An isoleucine sits in a proline-rich loop of our target, YceD, a large ribosomal RNA subunit accumulation protein from Nitrosomonadales. Against this loop and a neighbouring helix lies an 85-residue minibinder.

Here is the target: MEMNHINNIDFAKRLQTLEGEVPFDALQRLNALLAMDGVNAQSKIKYQLVGQIQKYQLPSLHLYIDASLPMLCQRCLESMQIPIKLQFDYVISAEMPESLDAIDDMDWVEASVDMDLQALIEDELLIALPIAPVHASLCKQLKFETGEKVNPFSVLKSLKKD

And here is the starting binder: QSEEIKKLAEKVLDLMPKLEKLAKELGDPDAVKFVRQLPKLLLALSEGGGTVSEKRVLEKMEDIYEFVSDMLEEYEKKEEEKKKQ

Predicted complex (target, then binder):
């Protein structure tokens, strides 16, 4: 039995639920982007996977991710915890659907007898990472030279997306 | 991994040397550090996608490309203003 691999069609058809927490050392691609020396008691990657059957007998998955990831603030270069809460609905099929009324606003996963759940969670977290993370509130930084010059933090803040 | 993912990652990487040069010339160390970290994210996204759909990865890479393009444009404007002074 592989703890992180599931038959996703069977999981969905049997309406199973799986909950857990992914250890950081299991996610090598994600860890390369994290401030791992900033891992603390608040750092977590929790998930819930729920199998469902949608309209037209479509097997599907609901994935909930509740994570707090240590990253370096791009303004002050100190570690901070980035909260990431995500929900996804996947239709399961052998090929990506071309057009379906029942799957509007759903994602797709390939049907598999051994879907790697940790890889799915890692992929979704990598997609969700902020491109240029900064503290939600103003953090201390070196004084900028005054006058008409643009503040470097202001440039990064104005360009920040997600 | 699809050819589209590879091509879009290359488009982002093609912009990086000019952005790094401008960030250094304008004395913006936060931008230089950001530019040097970005290839790690592009690699991680490119190595994924076996489970998540290619469309999702491409959308994120397009967001990254737009972010880098906007940052480059802002620095080009600042360099032009600096030369006029």

Every structure you will meet is computed, and so is every verdict on binding; nothing is measured.

That isoleucine is the target's Ile131, and the binder's Phe34, Ile64 and Phe67 gather around it. Nearby, the target offers hydrophobic Leu33, Leu126 and Ile127, and acidic Asp107, Asp123 and Glu124. All mutations are in the binder.

We begin with V52A, S53K, K60R and F67H, and one would expect this variant to bind far more weakly than the starting design. Originally, Val52 lies against the target's Asp123 and Glu124, Ser53 grazes Trp108, Lys60 hydrogen-bonds to the target backbone, and Phe67 covers Ile131. The variant has no reliable placement, so we cannot assign blame, and we keep the start.

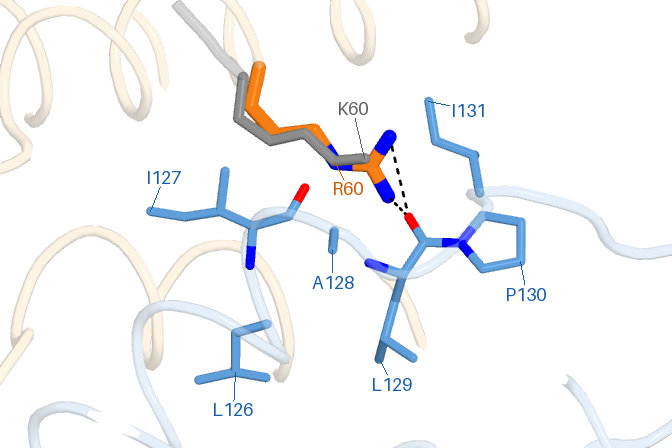
K60R beside target residues Leu126 to Ile131, with the old side chain gray, the new one orange and the target blue. Each close-up shows one of several predicted models, with close polar atoms joined by dashes; the discussion ignores those that don't recur across predictions.

The likely effect of round two, D28E, A44V, L45K and D63Q, is that binding gets neither stronger nor weaker. Lys45 gives up leucine's hold on the target's Leu126 and Ile127, while Val44 leans on Arg29; the other two mutations change little. The binder shifts, bringing its Phe34 and Gln37 onto the target's Leu33, which may compensate. We stay with the start.

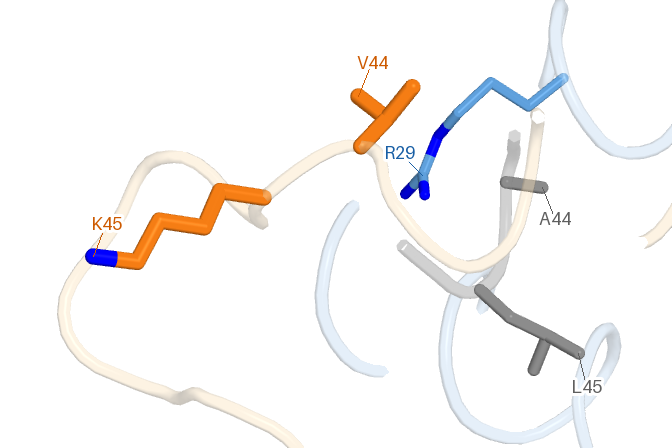
A44V and L45K near the target's Arg29, with the old binder laid onto the new pose.

Following E74I, predicted binding is essentially unaltered. The glutamate in helix 3 only brushes the target's Leu159, whereas isoleucine settles against Val155 and Leu156. The chemistry matches, but this patch seems to offer little, and the mutation is left behind.

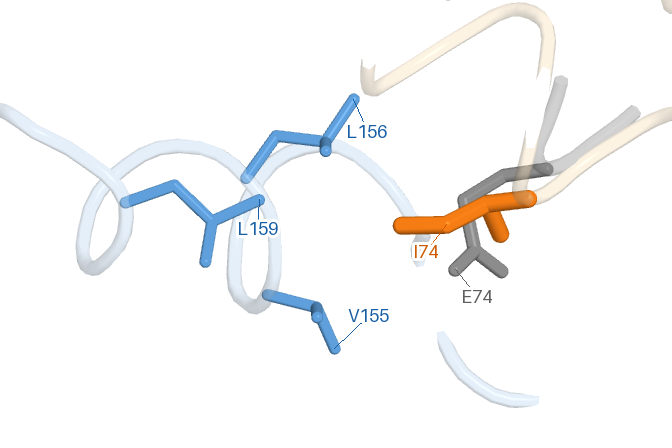
E74I with the target's Val155, Leu156 and Leu159.

According to the structural model, E47L leaves binding about where it was. At this spot in helix 2, glutamate and leucine alike merely graze the target's Arg29, so the charge apparently matters little. The start remains our reference.

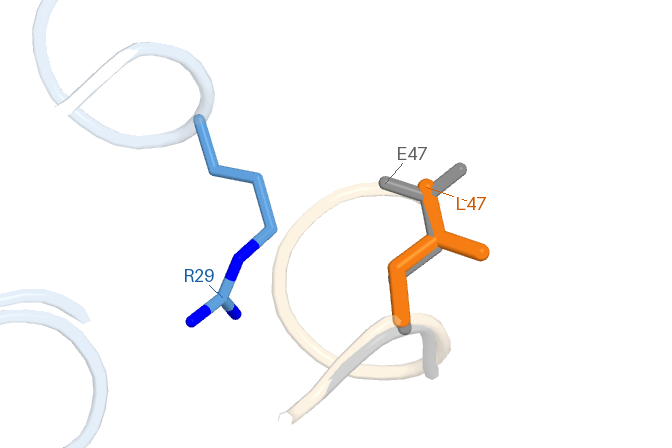
E47L beside the target's Arg29.

The Q37F variant, set against the start, is a stronger predicted binder. Gln37, in helix 2, has no lasting contact, but phenylalanine reaches the target's Leu33, Met71, Gln74, Ile131 and Pro133. The ring probably fills a largely hydrophobic hollow, outweighing contacts lost by the binder's Phe67 and Tyr75. This becomes the best design so far.

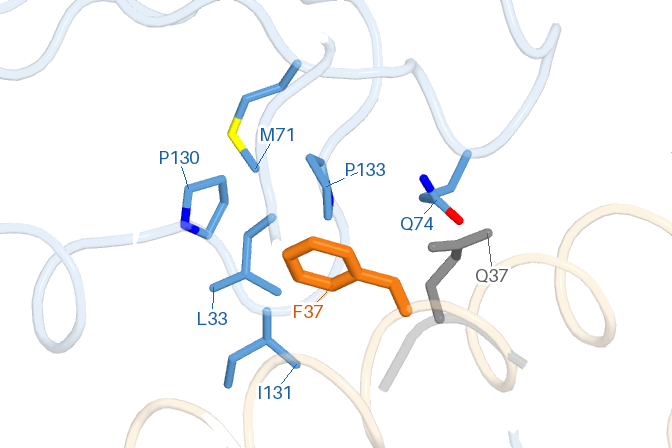
Q37F among the target's Leu33, Met71, Gln74, Ile131 and Pro133, with the old binder laid onto the new pose.

Round six brings A9K, F34H, T51G and K78I, and one would expect tighter binding than with the best design so far. His34 keeps phenylalanine's packing on the target's Gln74 and Ala132 and adds a hydrogen bond to Gln74. In the binder's loop, Gly51 trades threonine's contact with the target's Leu120 for a backbone hydrogen bond to Asp123; Gly50 bonds there too, and Gly48 to Arg29. Positions 9 and 78 stay off the interface. The new hydrogen bonds plausibly help, though no single mutation can take credit. All four carry forward.

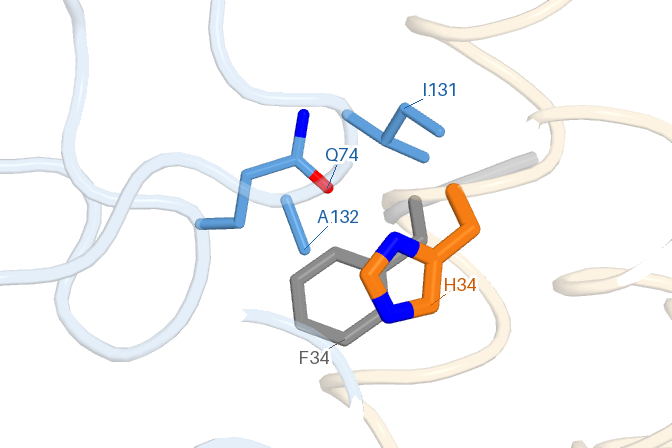
F34H with the target's Gln74, Ile131 and Ala132, the old binder laid onto the new pose.

The likely effect of K60R alone is no real change in binding. Like lysine, arginine reaches from helix 3 to hydrogen-bond with the backbone of the target's Ile127 and Leu129, and it also touches Ile131. Either long donor seems to serve, so this mutation alone probably does not explain round one. We keep lysine.

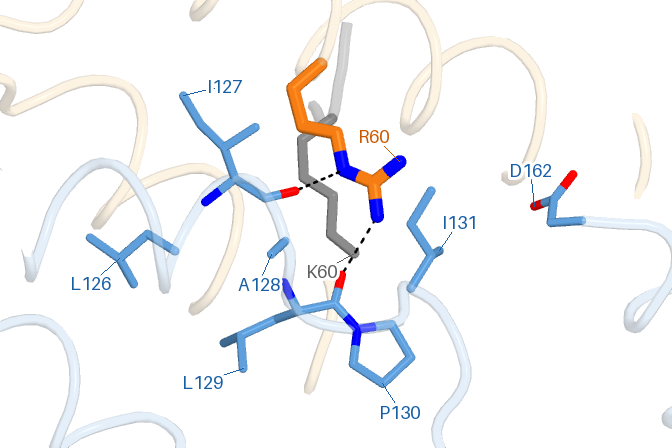
K60R against the target's Leu126 to Ile131.

Following I64G, predicted binding is reduced. Isoleucine in helix 3 rests on the target's Ile131, which glycine can scarcely reach. That presumably costs hydrophobic packing, and glycine may also loosen the helix. Ile64 stays.

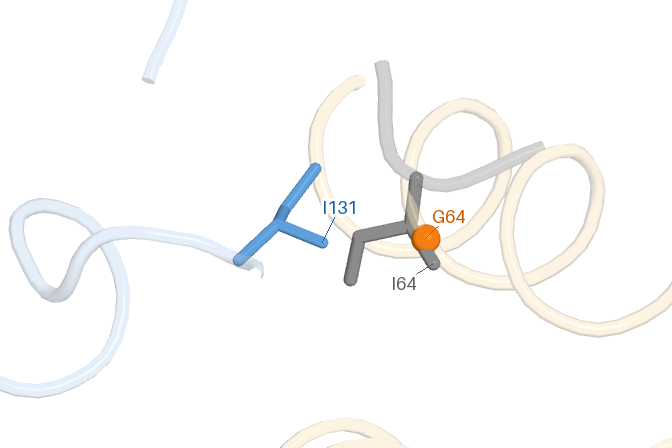
I64G next to the target's Ile131.

According to the model, D30W, K33E, A44V and F67Y together leave binding much the same. Trp30 reaches the target's Gln74, which aspartate only skims, and Glu33 still lies on Leu77 despite the reversed charge. Val44 adds packing on the target's Arg29 and Leu33 but loses a backbone hydrogen bond, while Tyr67 preserves the ring's contacts with Ile131 and Ala132. Gains and losses may cancel, and none is kept.

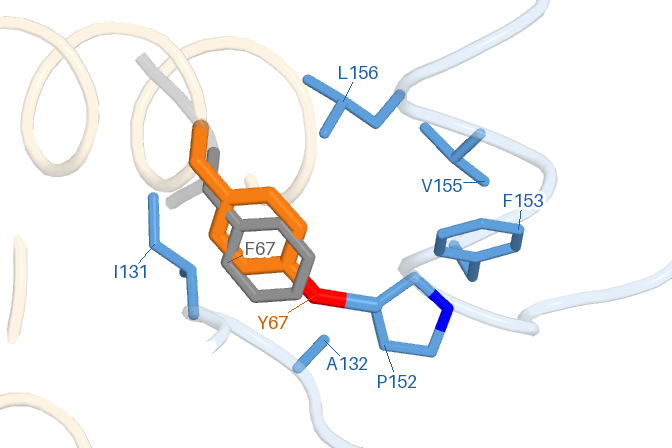
F67Y with the target's Ile131, Ala132, Phe153 and Val155.

The variant with K33Y, F37Y, R56V and K60L is a far weaker predicted binder than the best design so far. Both tyrosines find hydrogen bonds to the target backbone, at Leu72 and Pro130, and the pose moves. But Val56 forfeits arginine's salt bridges to the target's Asp107 and Glu124, and Leu60 cannot make lysine's hydrogen bonds. Losing these helix 3 anchors is the likeliest cause, although the round does not isolate it. We discard the set.

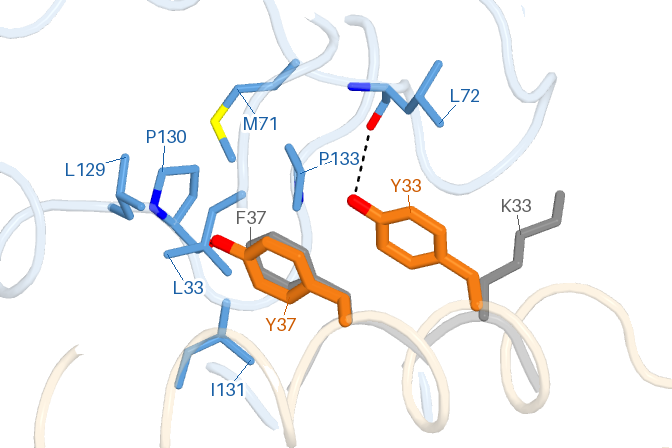
F37Y and K33Y near the target's Leu33, Met71, Leu72 and Pro130.

With L41I, one would expect binding just as tight as before. Isoleucine in helix 2 retains leucine's contact with the target's Leu33 and picks up Ile131, as the binder's Leu38 lets go of it. That looks like an even exchange, and Leu41 remains.

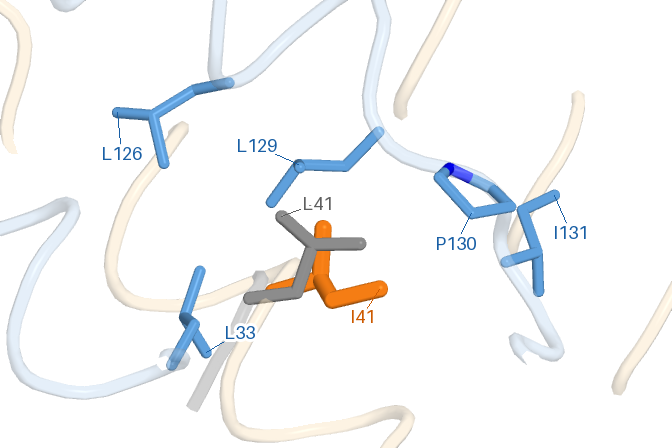
L41I with the target's Leu33, Leu126 and Ile131.

The likely effect of D28H is that binding holds steady. Aspartate in this binder loop touches the target's Phe144, and histidine extends to Asn151 and Pro152 as well. Once again, extra contact with the target's tail seems to buy little, so we keep aspartate.

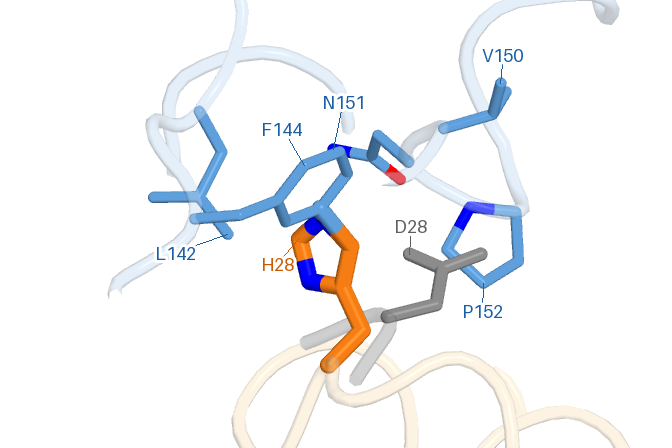
D28H near the target's Phe144, Asn151 and Pro152.

Following D30G, G48I, E74L and K77R, predicted binding is about unchanged. Ile48 swaps glycine's backbone hydrogen bond to the target's Arg29 for packing on Asp123 and Ile127, and Leu74 newly reaches Val155. Positions 30 and 77 contribute little contact before or after. Packing may be standing in for lost hydrogen bonding, and nothing carries forward.

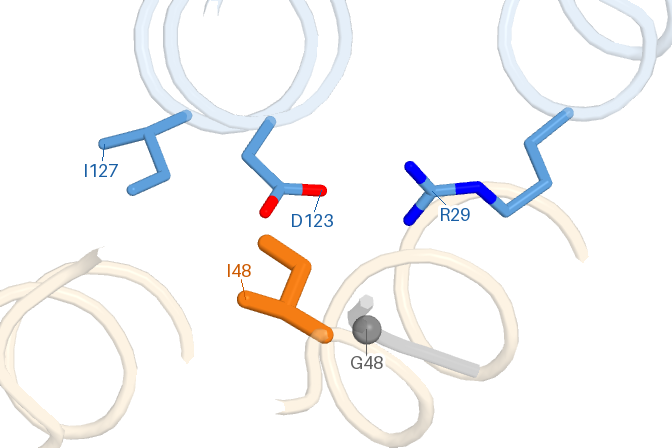
G48I with the target's Arg29, Asp123 and Ile127.

According to the model, R56K leaves binding unaffected. Lysine loses arginine's packing on the target's Phe88 and Ile127 but preserves the salt bridges to Asp107 and Glu124. This suggests that the charge is what counts here. Arg56 is retained.

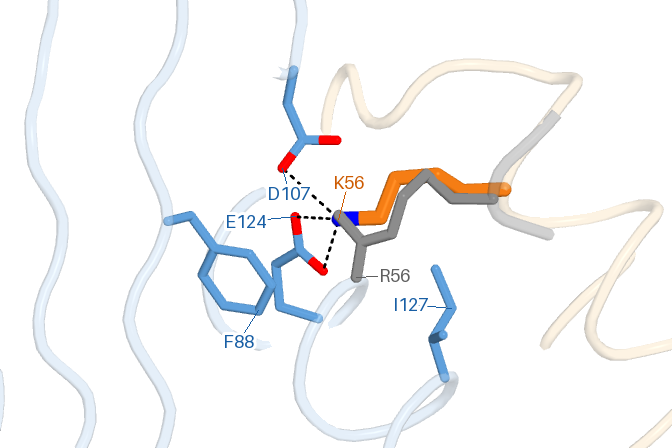
R56K with the target's Phe88, Asp107, Glu124 and Ile127.

The variant carrying D30E, V52T, K55F and R56L is predicted to be a weaker binder. Glu30 reaches the target's Phe153, Thr52 exchanges valine's contact with Ile127 for a hydrogen bond to Glu124, and position 55 stays uninvolved. Leu56, however, cannot form salt bridges. That fits the other rounds at this position, though the companion mutations may share the cost. The best design so far stands.

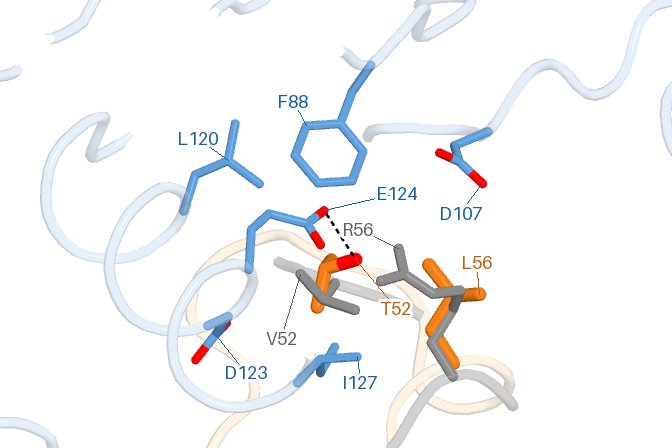
V52T and R56L near the target's Asp107, Asp123, Glu124 and Ile127.

With G27E, L41V, G50Q and F67Y, one would expect weaker binding. Position 27 remains out of contact, Val41 still meets the target's Leu33, Gln50 keeps the backbone bond to Asp123, and Tyr67 still covers Ile131. These contacts do not explain the drop, though elsewhere the binder's Phe37, Leu38 and Glu47 lose some packing. This set is dropped too.

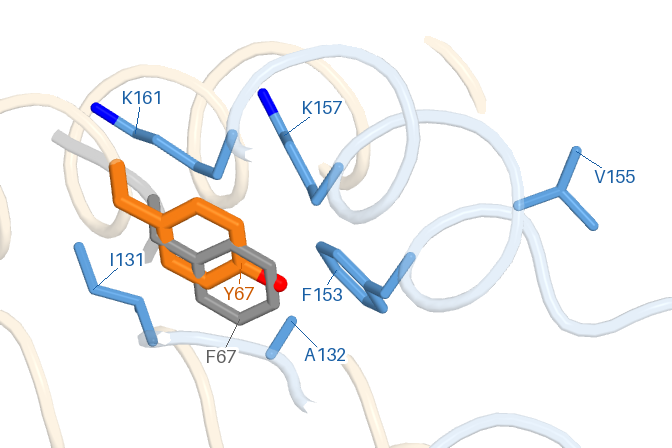
F67Y near the target's Ile131, Ala132 and Phe153.

The overall best, then, comes from round six, combining Q37F with A9K, F34H, T51G and K78I. Its interface is confidently modelled, and it is predicted to bind far better than the start.

Here is its sequence: QSEEIKKLKEKVLDLMPKLEKLAKELGDPDAVKHVRFLPKLLLALSEGGGGVSEKRVLEKMEDIYEFVSDMLEEYEKIEEEKKKQ

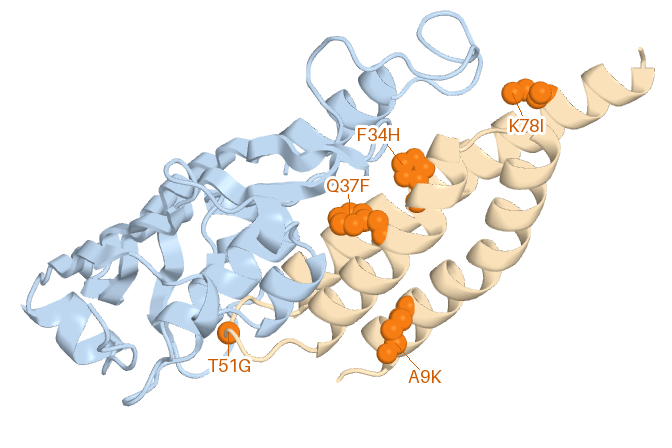
The final complex, with the target pale blue, the binder pale orange and the side chains that differ from the start as orange spheres.

So what does this target want? The predictions favor hydrophobic cover around its Ile131 and Leu33: phenylalanine at binder position 37, isoleucine at 64, leucine or isoleucine at 41, and an aromatic ring at 67. They favor arginine or lysine both at 56, facing the target's Asp107 and Glu124, and at 60, facing the backbone of Ile127 and Leu129. More tentatively, they favor histidine at 34 and a glycine-rich loop whose backbone meets the target's Arg29 and Asp123. Avoid glycine at 64, be wary of hydrophobic replacements at 56 and 60, and expect little from extra contacts with the target's tail.